Interviewer: The target is a GntR family transcriptional regulator from Sutterellaceae.

Target sequence: MQTLSRVNRQPLYQQVRQILLKTIQSGEWKPGEKIPIEPVLAQQVGVSIGTLRRAVETLVNDGILLRREGAGTFVRTYRDQGYWNAFQIFRNLDGQIRGSRGRLVTFEVTSDVDEKILSALHLSKGQEVIHIVRHWISIKTGTEEIVSIDESFLVKEKFSKFTLDYFLTHFRTGESFYEFFDREFNVVILSQKCAVHYECLDRERAAKLHVPEHFEALCTERLSLTFGYEPVEYRINRGRVDVTKVFFDLS

Starting minibinder: MTVELDFSDDPKRPLVKITDDDGDVLERRVDLLGFVFDSGNRVLIEYRDDDGRLRIADIRFRGNKADIDVRPAESPTEVAERHIYPR

Computed backbone of the complex, before any changes:
Amino acid sequence: MQTLSRVNRQPLYQQVRQILLKTIQSGEWKPGEKIPIEPVLAQQVGVSIGTLRRAVETLVNDGILLRREGAGTFVRTYRDQGYWNAFQIFRNLDGQIRGSRGRLVTFEVTSDVDEKILSALHLSKGQEVIHIVRHWISIKTGTEEIVSIDESFLVKEKFSKFTLDYFLTHFRTGESFYEFFDREFNVVILSQKCAVHYECLDRERAAKLHVPEHFEALCTERLSLTFGYEPVEYRINRGRVDVTKVFFDLS
Amino acid sequence: MTVELDFSDDPKRPLVKITDDDGDVLERRVDLLGFVFDSGNRVLIEYRDDDGRLRIADIRFRGNKADIDVRPAESPTEVAERHIYPR
């Protein structure tokens, strides 16, 4: 990306911004945690308080830090409402949010992953991911009806200690994966890139996902990014085209 | 602004519905070849127009305003094959 002729010409406050961002990325400062007051932090970094303030202000403007008047500056948390709703993009055809429950189908650690997914996750061939398959079952009928299938591919190094036993013990009924990732692994999802296409599942794919062949899917692929635009999860949702549409709020 | 994609009637020509902040609605069935949403402020839609030409609508948002740039695509998979990478 940078040419060899490029030297470090960044303004000092941008260099400080990178130091602070790395401190957040490392987990030294966790979501919801108060960071040191600006005079202390300026001394720790070795810059003027004006330079430090400008750096902090850029992170506040980007939504990475939050100022609370009279209380200090905090690493932004996603617990205080509405956050999870920004990632609720699925609707029934009538426009209502889908009512469904999740059922675990597969939990495995594997290196047998499509190159597209590895590339998106910044992983090399042979690196392992945690692969989780869930069915989403309609709660409105007297019979179980699969309305969508989720495949989650997690960067293993960001989710160490995440085993099937850990999942079954700590995952709470009805919570989102995004809340679970934050609570148990300090993995905060800040943004997603999303691609949408149609797929009619062939025999092999349907068998692997434990659904009938020719399942016609609205296929939604989402790459979840944390601090520093680091990828943490690639997710593929395959919703029935006759039940589901997608809705994006771009405000 | 909101964007909806509905594949239920014709999966090969989904209905794309865009509603702006004033509530004005644009609906169109498109020969959709690729759709990418960056939860920041960018949407890329690759489609085949009524003359059979490959097009990309590159939509960028700032507040409730959208800048739309429609340009030729180099292949029918340009948007679908776009690597998703952070900057």
């Amino acid at each position: 990306m940078q040419t060899l002729s490029r030297v470090n010409r960044q303004p000092l406050y941008q260099q400080v911004r990178q130091i602070l961002l790395k401190t957040i990325q490392s987990g030294e400062w966790k979501p919801g945690e108060k960071i040191p007051i600006e005079p202390v932090l300026a001394q720790q970094v070795g810059v003027s308080i004006g330079t430090l303030r400008r750096a902090v202000e850029t992170l506040v403007n980007d939504g990475i830090l939050l100022r609370r008047e009279g209380a200090g500056t905090f690493v932004r948390t996603y617990r205080d409402q509405g956050y999870w709703n920004a990632f609720q993009i699925f609707r029934n055809l009538d426009g209502q949010i889908r009512g469904s429950r999740g059922r675990l189908v597969t939990f495995e650690v594997t290196s047998d992953v499509d190159e597209k997914i590895l590339s998106a996750l910044h992983l090399s061939k042979g690196q392992e991911v945690i692969h989780i398959v869930r069915h989403w079952i309609s709660i409105k009928t007297g019979t179980e009806e699969i309305v969508s299938i989720d495949e989650s591919f997690l960067v293993k190094e960001k989710f160490s200690k995440f085993t099937l036993d850990y999942f079954l013990t700590h995952f709470r009924t009805g919570e989102s994966f995004y809340e679970f990732f934050d609570r148990e692994f300090n993995v905060v999802i800040l943004s997603q890139k999303c691609a949408v296409h149609y797929e009619c599942l062939d025999r092999e794919r349907a068998a692997k996902l434990h659904v009938p062949e020719h399942f016609e899917a609205l296929c939604t692929e989402r790459l979840s990014l944390t601090f520093g635009y680091e990828p943490v999860e690639y997710r593929i949702n395959r919703g029935r085209v006759d039940v589901t549409k997608v809705f994006f709020d771009l405000s | 602004m909101t964007v909806e994609l509905d594949f239920s009637d014709d999966p090969k020509r989904p209905l794309v519905k865009i509603t702006d902040d004033d509530g004005d609605v644009l609906e169109r069935r498109v020969d959709l070849l690729g759709f990418v949403f960056d939860s920041g402020n960018r949407v890329l839609i690759e489609y085949r127009d009524d003359d059979g030409r490959l097009r990309i609508a590159d939509i960028r948002f700032r507040g409730n305003k959208a800048d739309i740039d429609v340009r030729p695509a180099e292949s029918p998979t340009e948007v679908a094959e776009r690597h998703i990478y952070p900057r």

Designer: All structures and binding outcomes here are computed predictions, untested by experiment.

Interviewer: Round one changes the binder's Asp6 to Lys. What happens?

Designer: Asp6 rests against target Lys245. Predicted affinity is far lower, and no reliable pose emerges. Repulsion between the two lysines is a likely cause.

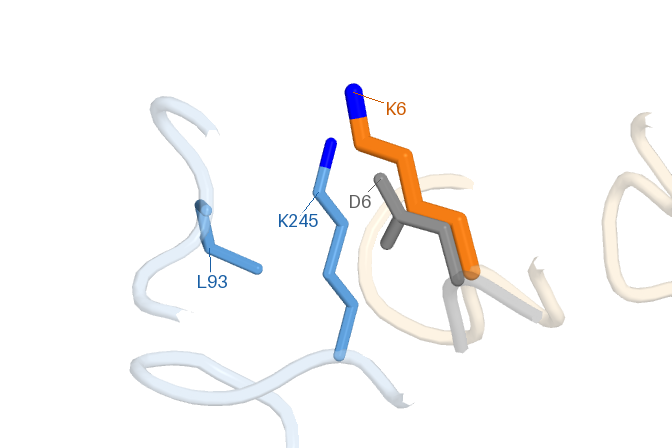
Asp6 to Lys, overlaid on the parent pose near target Leu93 and Lys245, with the old side chain gray, the new one orange and target residues blue. Throughout, dashed lines are the polar contacts of just the one model drawn; only those that persist from model to model count as bonds in the text.

Interviewer: What about Pro11 to Leu with Arg87 to Trp?

Designer: Pro11 touches target Tyr198, while Arg87 has no steady partner. The variant is predicted to bind much more weakly and cannot be placed with confidence. Losing proline may loosen its loop, but either mutation could be responsible.

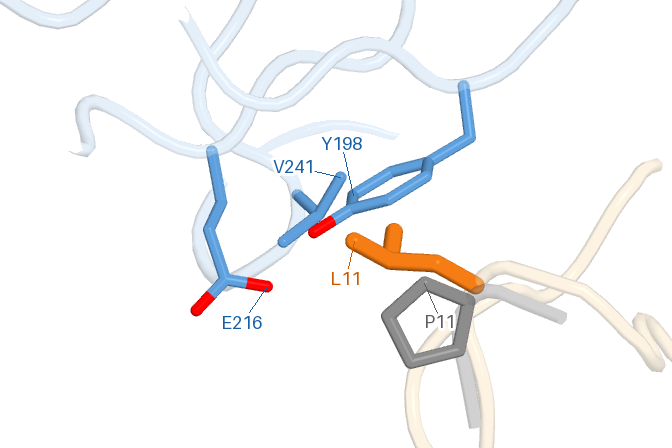
Pro11 to Leu, overlaid on the parent pose near target Tyr198, Glu216 and Val241.

Interviewer: And Ser8 to Tyr?

Designer: This loop serine lies against target Leu93. The mutation is predicted to destabilize the complex greatly. Tyrosine keeps that contact and adds target Val241 and Asp242, while binder Pro86 leaves target His122. The ring may be too bulky here.

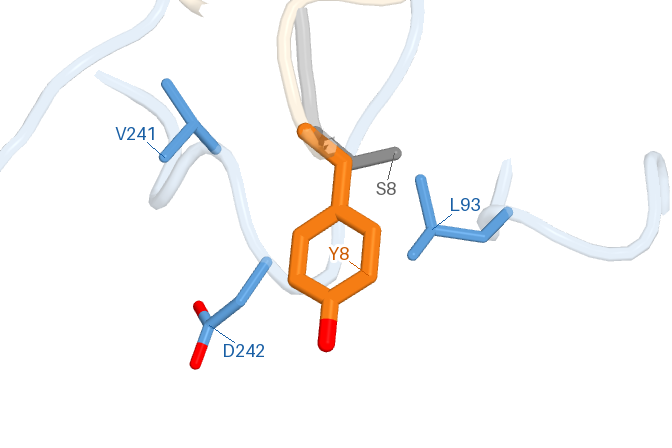
Ser8 to Tyr, with target Leu93, Val241 and Asp242.

Interviewer: Round four pairs Glu4 to Tyr with Ile84 to Tyr.

Designer: Glu4, in the first strand, forms a salt bridge with target Lys245 and touches Phe247; helical Ile84 meets target Lys193. Predicted affinity is lower. The pose shifts, Tyr4 hydrogen-bonds to that Lys245, and binder Asp6 takes over the salt bridge. Tyr84 only grazes the target, and binder Thr2, Phe7 and Ser8 lose contacts. The shift may explain the loss, though neither mutation is isolated.

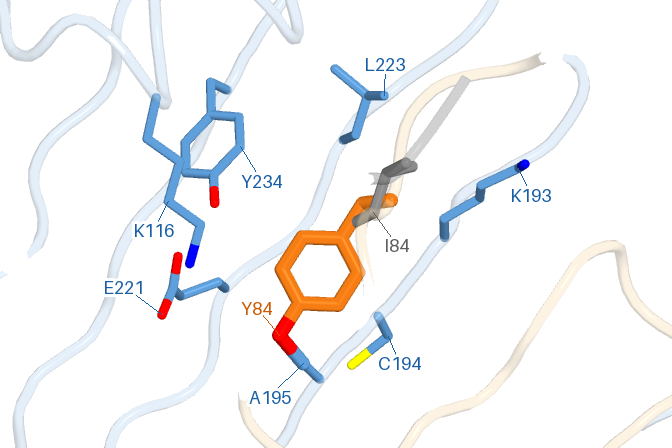
Ile84 to Tyr, with target residues including Lys116, Lys193, Glu221 and Tyr234.

Interviewer: How does Tyr85 to Glu fare?

Designer: Tyr85 hydrogen-bonds to target Lys193 through its loop backbone. The mutation is predicted to be harmless, without a gain. The bond persists, presumably because it needs no particular side chain. The starting design remains the parent sequence.

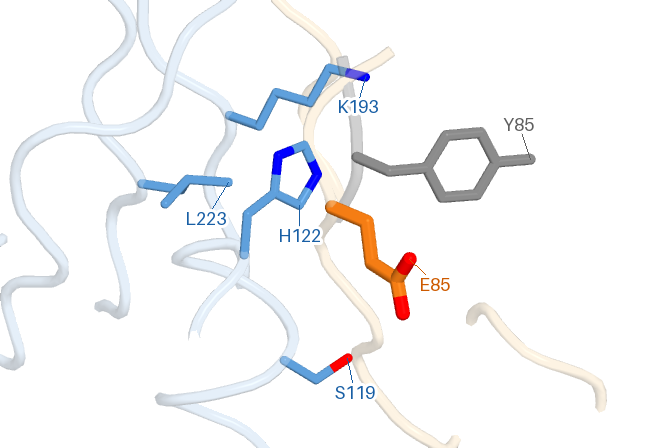
Tyr85 to Glu, with target Ser119, His122, Lys193 and Leu223.

Interviewer: Round six is Phe37 to Tyr.

Designer: Phe37, in the fourth strand, pairs its backbone with target Cys194 and contacts that residue, Phe248 and Leu250. The variant is predicted to bind more tightly and becomes the parent sequence. Tyrosine keeps those contacts, and binder Ile84 gains target Glu221. An aromatic ring seems to suit this hydrophobic patch, but the contacts do not explain the hydroxyl's benefit.

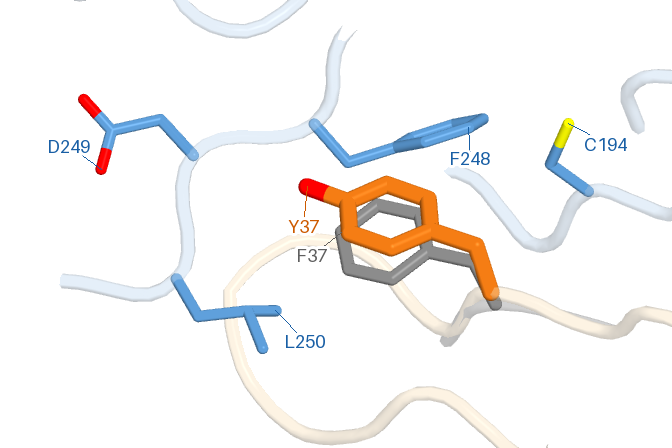
Phe37 to Tyr, with target Cys194, Phe248, Asp249 and Leu250.

Interviewer: What does Gly40 to Pro do?

Designer: Gly40 sits in a loop, just brushing target Ser251. Proline is predicted to be very harmful, leaving no dependable pose. The loop may need backbone angles that glycine allows and proline forbids.

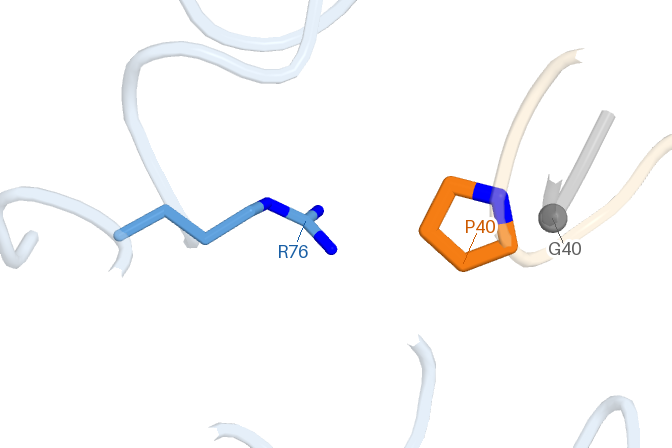
Gly40 to Pro, with target Arg76.

Interviewer: Round eight combines Gly34 to Tyr and Arg53 to Asp.

Designer: Neither strand residue has a steady target contact. Predicted affinity is higher, so both mutations enter the parent sequence. Tyr34 lies against target Ala195 and His197, while Asp53 still has no partner. Binder Phe7, Pro11 and Lys12 gain contacts, although Ser39 loses its hydrogen bonds to target Gln192. The ring plausibly covers unused surface, but this round cannot separate the two mutations.

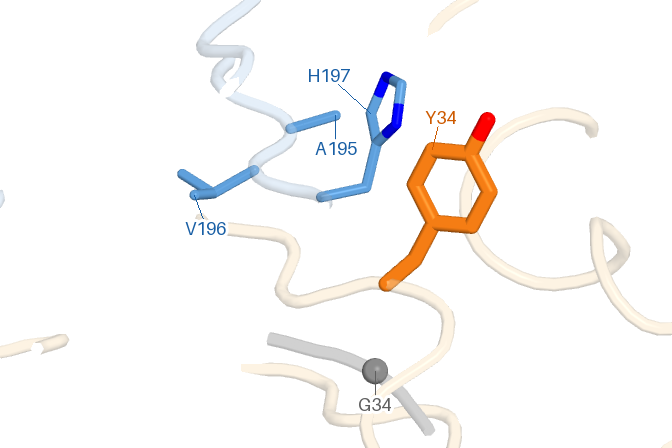
Gly34 to Tyr, with target Ala195, Val196 and His197.

Interviewer: And Lys12 to Met?

Designer: Lys12 leans from its loop onto target Tyr198. Predicted affinity is about the same, so lysine stays. Methionine meets the same ring, suggesting that the hydrocarbon stretch matters more than the charge.

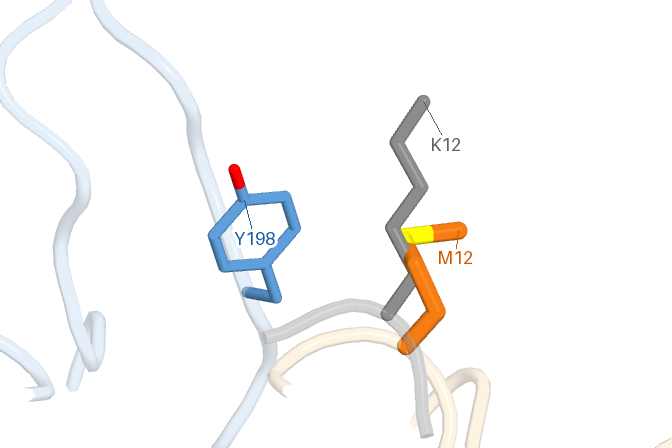
Lys12 to Met, with target Tyr198.

Interviewer: What comes of Phe61 to Ile?

Designer: Phe61, in the sixth strand, touches target Leu250. The swap is predicted to be neutral and is not kept. Isoleucine preserves the contact, so a smaller hydrophobic group appears sufficient.

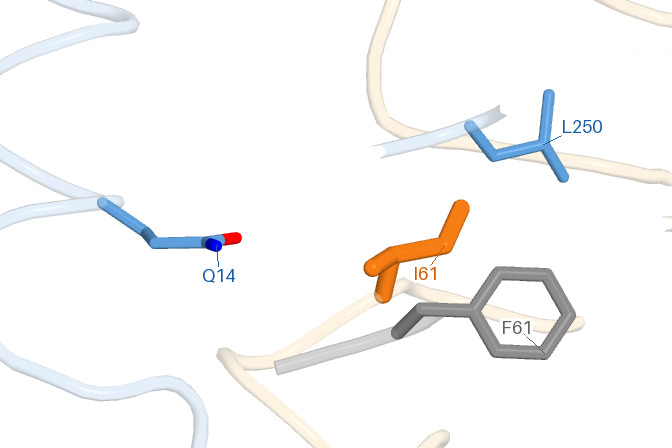
Phe61 to Ile, with the old binder overlaid on the new pose near target Gln14 and Leu250.

Interviewer: Round eleven takes Tyr34 to Ser.

Designer: Tyr34 covers target Ala195 and His197. With serine, the binder is predicted to bind far more weakly. Ser34 only skims target Val196, and binder Pro11, Lys12 and Tyr37 lose contacts, though Ser39 regains its hydrogen bonds. Since Asp53 is still present, this supports the ring as an important part of the earlier gain. Serine, like glycine, is probably too small to cover this surface.

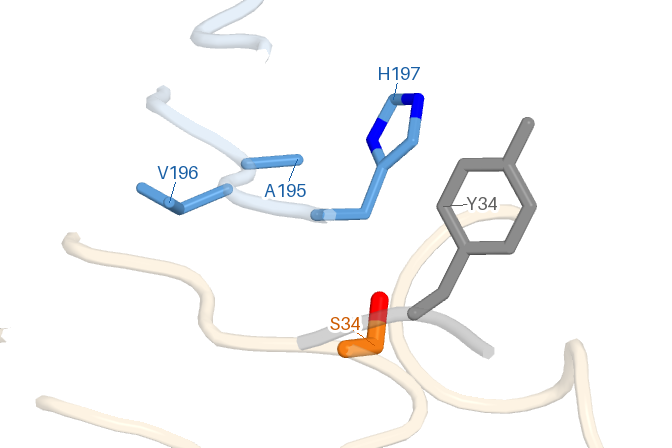
Tyr34 to Ser, with target Ala195, Val196 and His197.

Interviewer: How about Val3 to Met?

Designer: Val3 pairs backbone to backbone with target Phe248. Predicted binding hardly moves, and valine stays. Methionine keeps the pairing and reaches target Leu250, but the backbone seems to be the main contribution here.

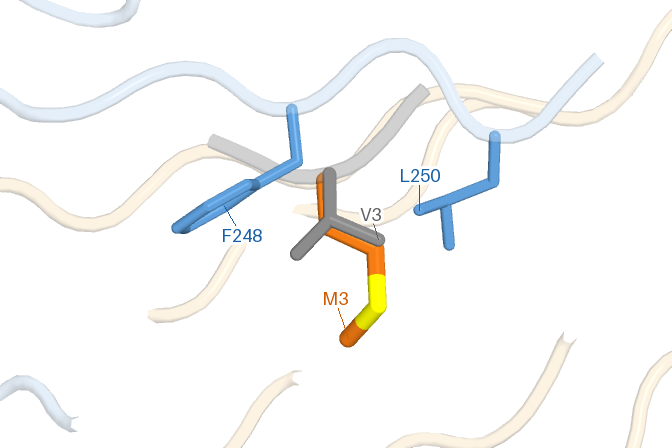
Val3 to Met, with target Phe248 and Leu250.

Interviewer: What follows from Asp67 to Gln?

Designer: Asp67, in the seventh strand, makes no lasting contact with the target. The mutation is predicted to destabilize the complex severely. Glutamine has no partner either. Binder Val36 and Ile84 lose contacts while Ser39 and Arg87 gain hydrogen bonds, which does not explain so large a drop.

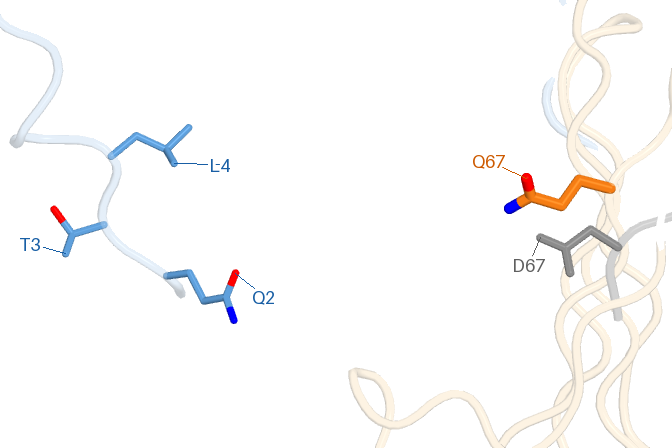
Asp67 to Gln, with target Gln2, Thr3 and Leu4.

Interviewer: And Val43 to Trp?

Designer: Val43, in the fifth strand, scarcely reaches target Leu250. Predicted affinity is lower. Tryptophan makes fuller contact with that leucine, while binder Pro11 loses target Val241. Its bulk may disturb the surrounding fit.

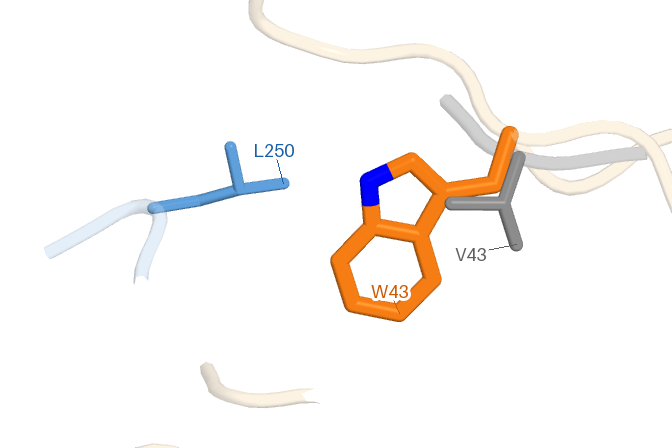
Val43 to Trp, with target Leu250.

Interviewer: Round fifteen joins Val3 to Ile with Lys65 to Arg.

Designer: Val3 has its backbone bond to target Phe248, and Lys65 has no steady contact. Together the mutations are predicted to be harmless, and the parent sequence stands. Ile3 keeps the bond and adds target Leu250, while Arg65 stays unengaged. As with methionine, binder Tyr37 loses its packing against target Cys194, perhaps offsetting the addition.

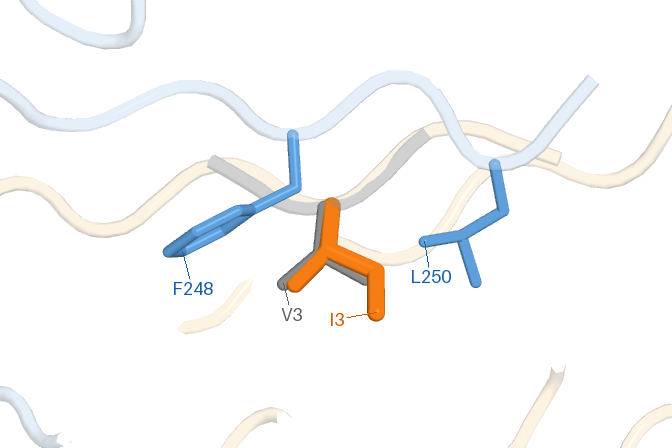
Val3 to Ile, with target Phe248 and Leu250.

Interviewer: Which design ranks best overall?

Designer: The one carrying Phe37 to Tyr, Gly34 to Tyr and Arg53 to Asp. Its modelled interface is confident, and its predicted affinity is far higher than the starting design's.

Its sequence: MTVELDFSDDPKRPLVKITDDDGDVLERRVDLLYFVYDSGNRVLIEYRDDDGDLRIADIRFRGNKADIDVRPAESPTEVAERHIYPR

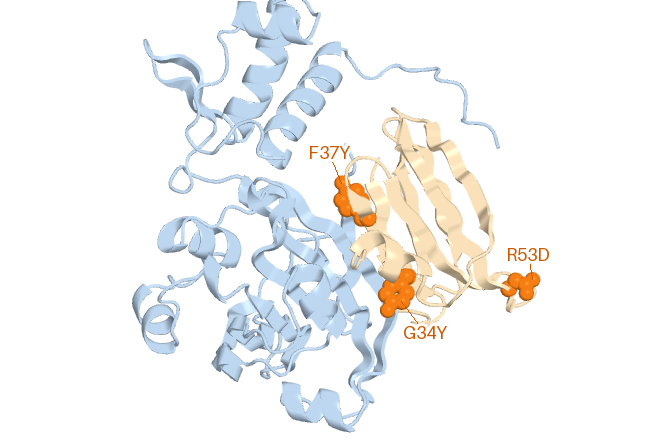
The whole final complex, with the target pale blue, the binder pale orange and side chains that differ from the start as orange spheres.

Interviewer: So what does this target want from a binder?

Designer: The predictions favor backbone pairing along two stretches. Binder Met1, Val3 and Leu5 bond to target Leu250, Phe248 and Val246, while binder Phe35 and Tyr37 bond to target Val196 and Cys194. They also favor aromatic cover, with Tyr34 over target Ala195 and His197, and Tyr37 over target Phe248 and Leu250. Binder Phe7 and Pro11 sit against target Tyr198, and acidic side chains at binder positions 4 and 6 appear to suit target Lys245.

Binder positions 3, 12 and 61 tolerate the hydrophobic replacements tried. The predictions disfavor lysine at 6, proline at 40, a small residue at 34, large rings at 8 or 43, and glutamine in place of Asp67. Adding contacts does not by itself raise predicted affinity.